Interviewer: The target is Sperm associated antigen 6, with this sequence: MVAELATRPQNIETLQNAGVMSLLRPLLLDVVPTIQQTAALALGRLANYNDDLAEAVVKGDILPQLVYSLAEQNRFYKKAAAFVLRAVGKHSPQLAQAIVDCGALDTLVICLEDFDPGVKEAAAWALGYIARHNAGNGA

The starting design is an 85-residue minibinder: SPLMVALIILDALISAAAGDLREGRRLYREARRYARENGSSPEIESRFRAFREYAAALEAGDDRGAERGFNNLAAQIVRPLQRAQ

Structure prediction before any mutation:
């Protein structure tokens, strides 16, 4: 009962109607690293639970900033950015392809060698989802 | 900063809504600590009250109360943050 109610479409609709994506997107560019990290974690949680919100991440043009943050080796933000990419990439071939199209593959592969186990894990999951959605072969 | 408190409470709300009330309450306590160290306000205290009411409704299995609580807290967090610099 609790878990199913907690992810009800009404909760997602309320956040979208209140403008949660318009709130979080600019905070990914904030100069304060803890604000960036906290906003990215919120975004990742939302995208992880709901494919419509994961699609909104793509439509909001957030992915290039996340890839840039991974490439810049921003340790405060890096794990959260990898988590968002994982959360977006799990839902569908279209969303996984959006991650590829924004140039994330090379950066994610580099993250497999990161010293932070959380970054490694998130990158491995993201790459696994991309491979899984492309496993129709011929892709 | 009031922005940081609001973001932590947003994470608490999302976690609780996803069924992880334990993590939601942990984040709520973190937001309370942050507000004590950096300053609070009537708006911040109102959000704390709204979270406690939401969490209580979840624990009680009060579906309508949880829906109202979620909507109330989400509105208190998201709309003002969009317009605050």

Where do they meet?

Designer: The binder's first and fourth helices lie against a mostly helical surface, where the target offers hydrophobic residues such as Leu23, Leu27 and Ile35 alongside Arg45 and Tyr49. Every structure and outcome here is a model's prediction, with nothing measured in a lab. Each trial alters the parent sequence, the best design so far.

Interviewer: Consider Ser15Tyr. The binder's serine hydrogen-bonds to target Arg45. Does the substitution raise, lower or preserve binding?

Designer: Lowers it, in the prediction. The model cannot place the binder reliably, perhaps because the ring is too bulky beside Arg45.

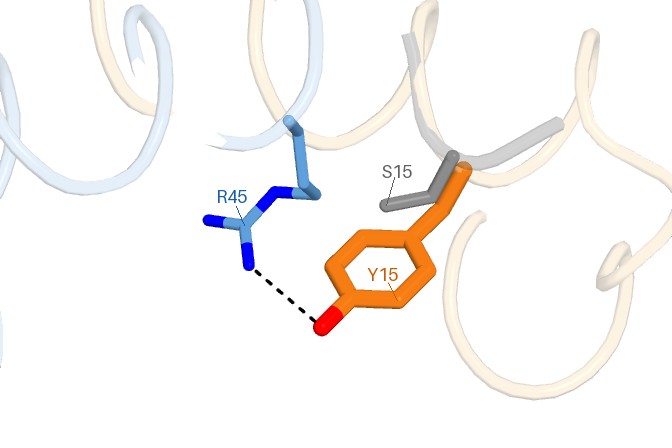
Ser15Tyr beside target Arg45, with the old side chain gray, the new one orange and target residues blue. Throughout, dashed lines are the polar contacts of just the one model drawn; some don't hold up in repeat predictions, and the text doesn't count them.

Interviewer: Binder Leu3 rests against target Leu27 and Ile35. How would Leu3Gln change the interaction?

Designer: It would weaken it, the model says. Glutamine only grazes those residues, and a polar amide probably suits their greasy surface poorly.

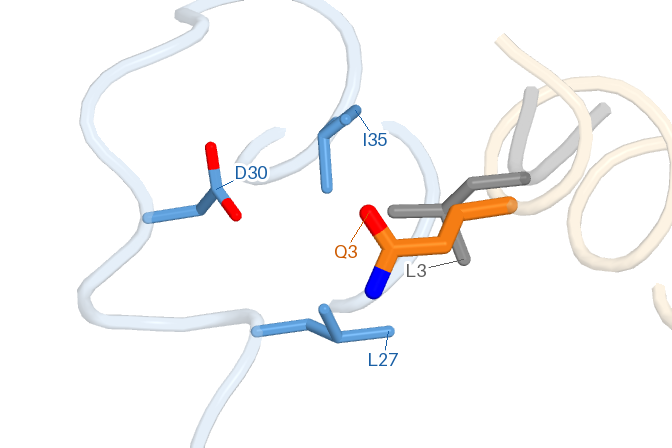
Leu3Gln near target Leu27, Asp30 and Ile35.

Interviewer: Binder Leu7 lies against target Leu27 and Thr38. With Leu7Thr, is binding tightened or loosened?

Designer: Loosened, by the look of the prediction. No dependable arrangement emerges; threonine is probably too short and polar to replace leucine here.

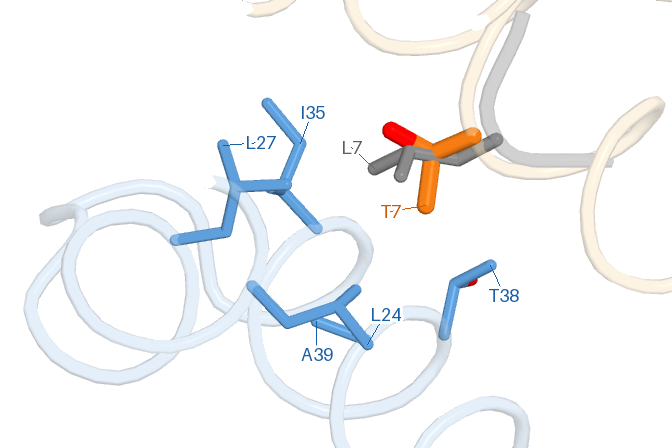
Leu7Thr near target Leu24, Leu27, Ile35, Thr38 and Ala39.

Interviewer: Consider Asp11Gln. The binder's aspartate touches target Ala42 and Arg45, hydrogen-bonding to the former's backbone and forming a salt bridge with the latter. What happens to binding?

Designer: Predicted binding rises. Glutamine gives up the salt bridge and backbone bond, but hydrogen-bonds to Arg45 and reaches target Leu41. A longer, neutral side chain may suit this partly hydrophobic spot. Gln11 joins the parent sequence.

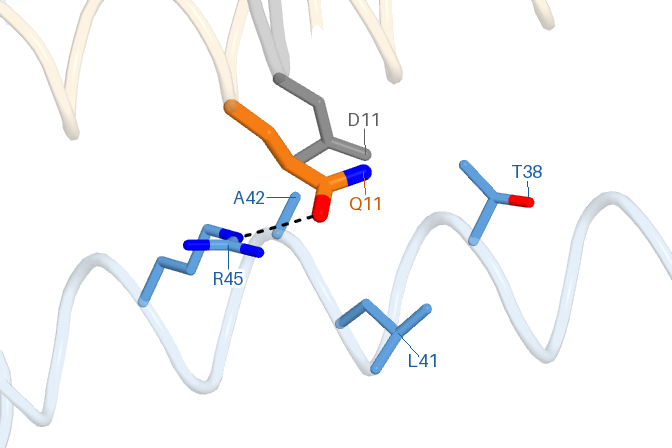
Asp11Gln near target Thr38, Leu41, Ala42 and Arg45.

Interviewer: Binder Ala17 now just brushes target Asn11. How would Ala17Arg change the interaction?

Designer: It would weaken it greatly, by the model's account. The complex loses any clear arrangement, suggesting there is no room for a long, charged side chain.

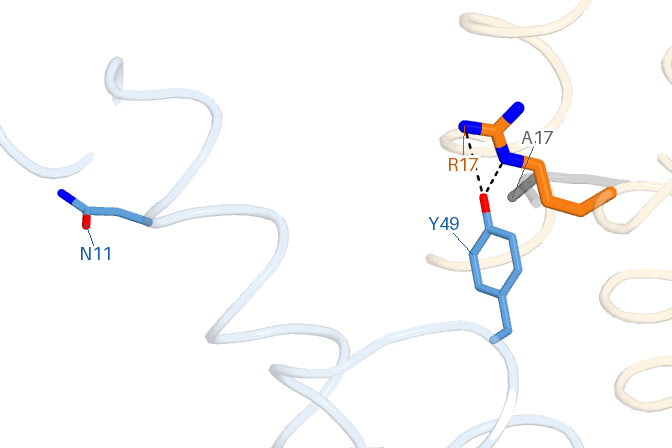
Ala17Arg near target Asn11 and Tyr49.

Interviewer: Binder Ile8 grazes target Thr38. Does Ile8Leu tighten or loosen binding?

Designer: Seemingly neither, in the prediction. Leucine makes the same glancing contact, though a salt bridge from binder Asp63 to target Arg8 disappears. The parent sequence keeps isoleucine.

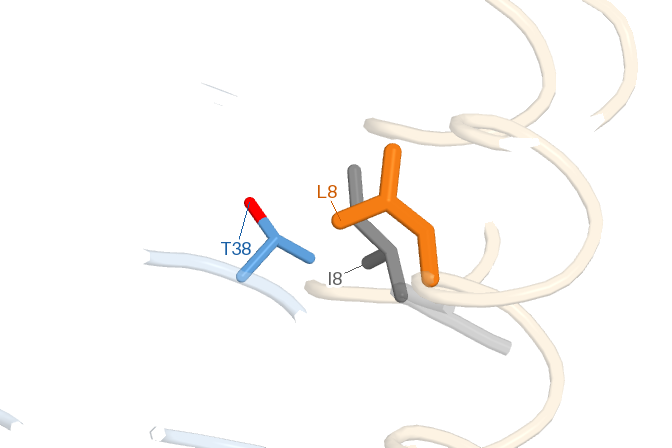
Ile8Leu beside target Thr38.

Interviewer: Consider Gln85Asn. The binder's last residue touches target Leu23 and hydrogen-bonds to its backbone. Is binding raised, lowered or preserved?

Designer: Preserved, as modelled. Asparagine keeps the backbone bond and leans against target Pro26 instead, so either amide seems to serve. Gln85 stays.

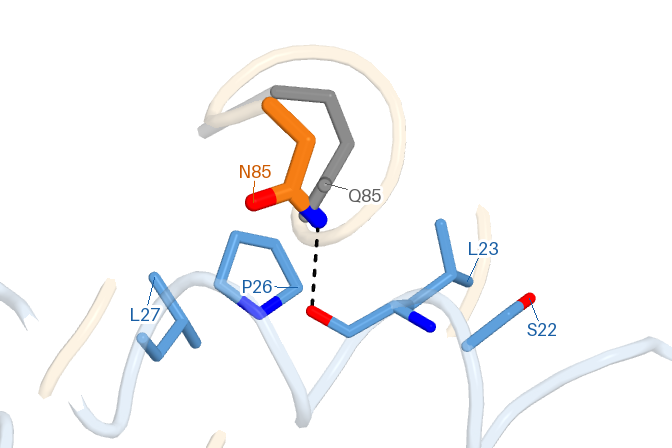
Gln85Asn near target Ser22, Leu23, Pro26 and Leu27.

Interviewer: Ala56, in the binder's third helix, has no lasting contact with the target. How would Ala56Ser change the interaction?

Designer: It would strengthen it, according to the model. Serine makes no lasting contact either, so the contacts don't explain the gain. Ser56 is carried forward.

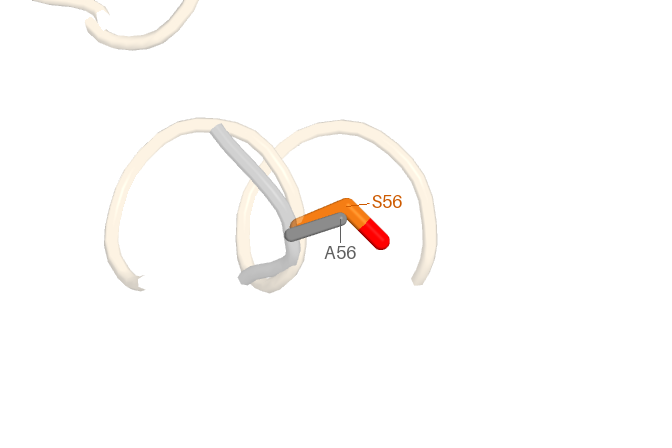
Ala56Ser, with no target residue close enough to draw.

Interviewer: Binder Ala17 now lightly touches target Ala6, Thr7, Asn11 and Tyr49. With Ala17Thr, is binding tightened or loosened?

Designer: Loosened, the prediction suggests. Threonine presses against Asn11, while binder Asn71 loses its hydrogen bond to target Thr14. As with arginine, extra bulk may nudge the binder out of place.

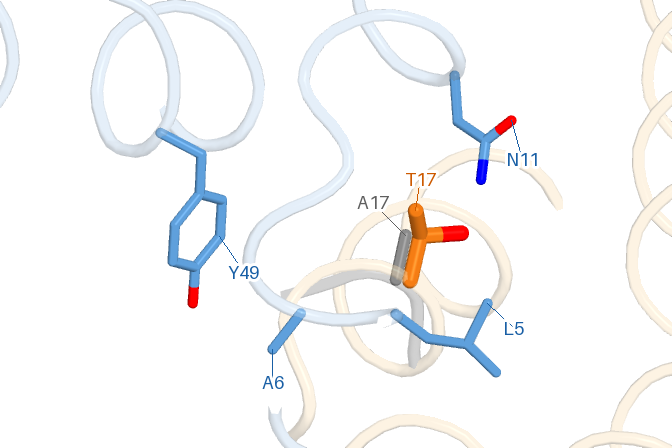
Ala17Thr near target Leu5, Ala6, Asn11 and Tyr49.

Interviewer: Consider the reversion Gln11Asp. The binder's glutamine touches target Leu41, Ala42 and Arg45, hydrogen-bonding to the arginine. Does binding rise, fall or hold?

Designer: It falls sharply in the model. The salt bridge and backbone bond return, but the Leu41 contact goes, and binder Leu7 loses target Ala39. Fit appears to matter more here than pairing charges.

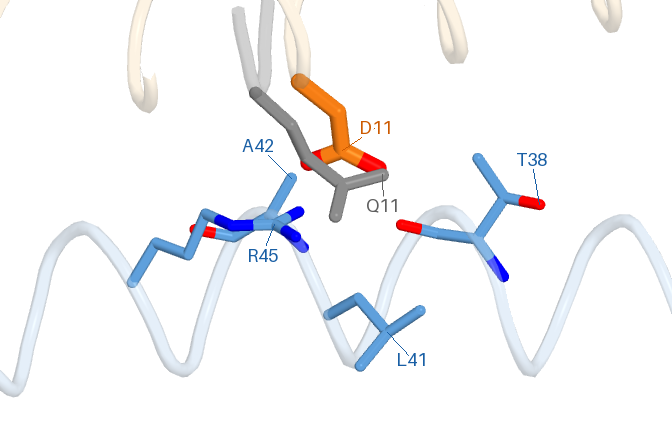
Gln11Asp near target Thr38, Leu41, Ala42 and Arg45.

Interviewer: Starting from that same glutamine, how would Gln11Met change the interaction?

Designer: It is predicted to weaken it greatly. Methionine touches the same target residues but lacks the hydrogen bond to Arg45, and binder Asp63 loses its salt bridge to target Arg8. The position seems to need both reach and a polar tip.

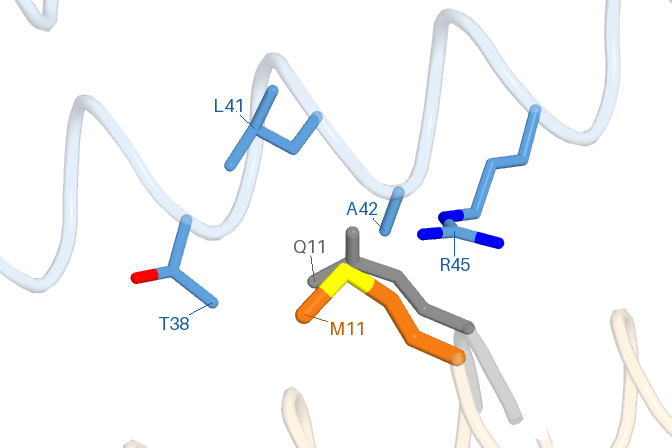
Gln11Met near target Thr38, Leu41, Ala42 and Arg45.

Interviewer: Binder Ile14 sits against target Arg45 and Leu46. Is binding tighter or looser with Ile14Phe?

Designer: Much looser, by the look of the model. The ring adds contacts with target Leu15 and Tyr49, yet distant binder Gln85 loses hold of target Leu23. The bulk may tilt the binder.

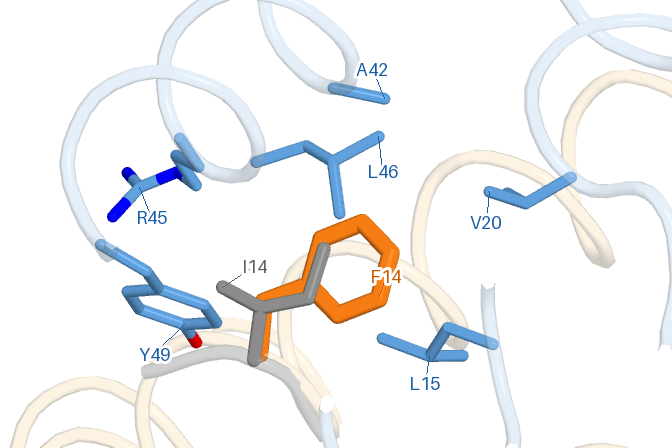
Ile14Phe near target Leu15, Val20, Ala42, Arg45, Leu46 and Tyr49.

Interviewer: Consider Tyr54Phe, in the binder's third helix, where tyrosine makes no persistent target contact. Does it raise, lower or preserve binding?

Designer: Lowers it steeply, as computed. Phenylalanine makes none either, but binder Asn71 loses its hydrogen bond to target Thr14. The hydroxyl might support the binder's shape, though the contacts don't show how.

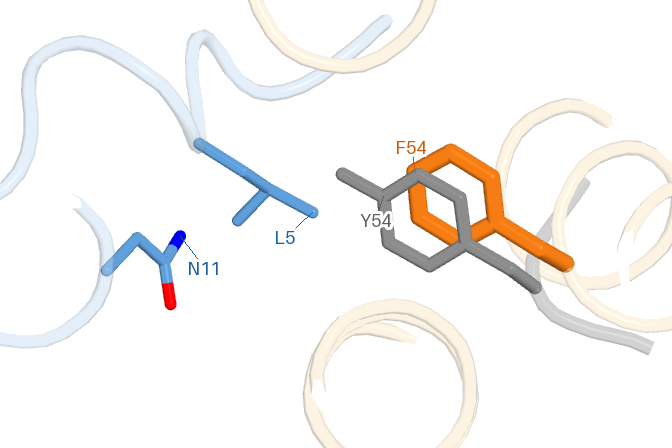
Tyr54Phe with target Leu5 and Asn11.

Interviewer: Binder Glu59 also lacks a stable target contact. How would Glu59Gln change the interaction?

Designer: The model expects it to weaken. Glutamine gains no stable contact, leaving the cost of removing this charge unexplained.

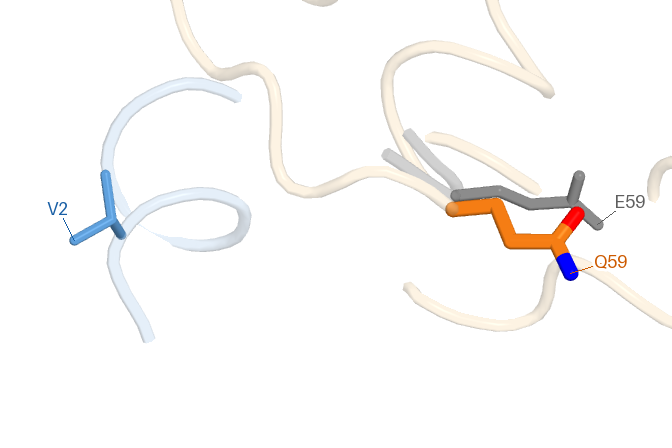
Glu59Gln with target Val2.

Interviewer: Binder Glu67 touches target Gln10. With Glu67Asp, is binding tightened or loosened?

Designer: Loosened, going by the prediction. Aspartate forms a salt bridge with target Arg8, but binder Gln82 and Gln85 both lose target Leu23. The new pairing may shift the fourth helix at the expense of its far end.

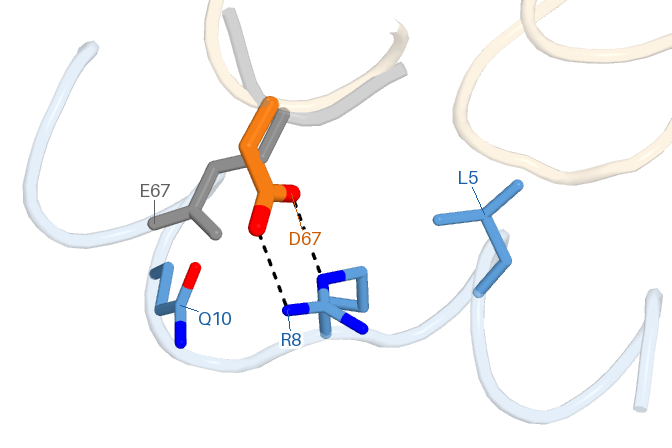
Glu67Asp near target Leu5, Arg8 and Gln10.

Interviewer: Consider Ile14Val, at the binder isoleucine touching target Arg45 and Leu46. Does binding rise, fall or hold?

Designer: It rises, in the model. Valine keeps those contacts and adds target Tyr49. Phenylalanine reaches Tyr49 too, so the benefit probably comes from a smaller side chain letting the helix settle. Val14 enters the parent sequence.

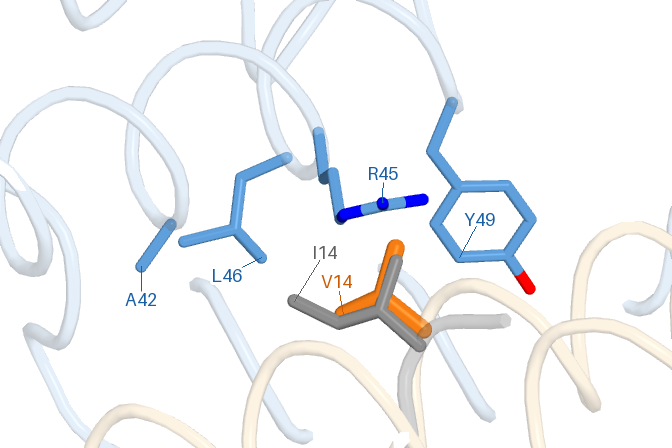
Ile14Val near target Ala42, Arg45, Leu46 and Tyr49.

Interviewer: Binder Leu7 now contacts target Leu27, Thr38 and Ala39. How would Leu7Asn change the interaction?

Designer: It would weaken it greatly, the model predicts. As with threonine, no trustworthy placement appears, which suggests this patch needs a sizeable hydrophobic side chain.

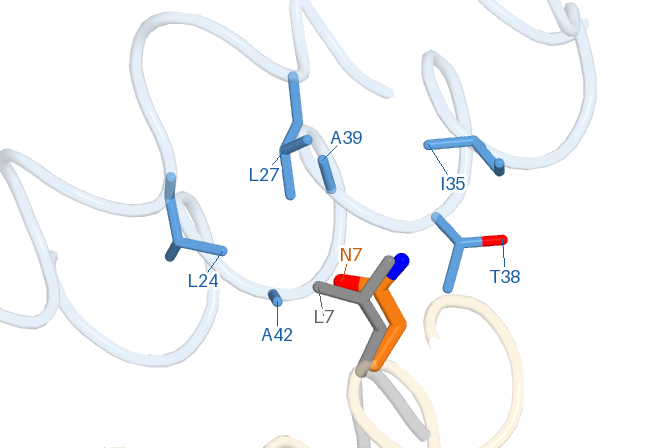
Leu7Asn laid onto the earlier design's pose, near target Leu24, Leu27, Ile35, Thr38, Ala39 and Ala42.

Interviewer: Which design comes out best?

Designer: The one carrying Asp11Gln/Ile14Val/Ala56Ser, with a confidently modelled interface and far better predicted binding than the start: SPLMVALIILQALVSAAAGDLREGRRLYREARRYARENGSSPEIESRFRAFREYASALEAGDDRGAERGFNNLAAQIVRPLQRAQ

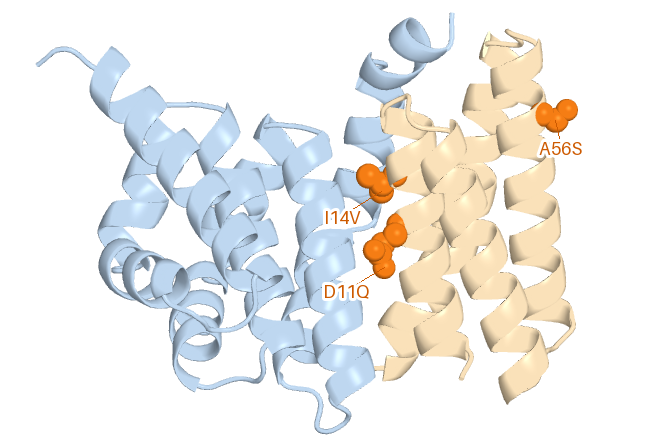
The final complex, with the target pale blue, the binder pale orange and side chains that differ from the start as orange spheres.

Interviewer: What does this target want from a binder?

Designer: Along the binder's first helix, the predictions favor leucines at 3 and 7 against the target's Leu27 patch, and glutamine at 11 to reach target Leu41 while hydrogen-bonding to Arg45. They favor compact side chains near target Arg45 and Tyr49: valine at 14, serine at 15 and alanine at 17.

On the fourth helix, binder Phe70, Asn71, Leu81 and Gln82, none of them varied here, hold the target around Thr14 and Leu23, helped by Glu67 and an amide at 85. Off the interface, the model prefers binder Tyr54, Ser56 and Glu59, for unclear reasons.

The predictions argue against polar replacements at 3 and 7, added bulk at 14, 15 and 17, and salt bridges gained at the expense of close packing.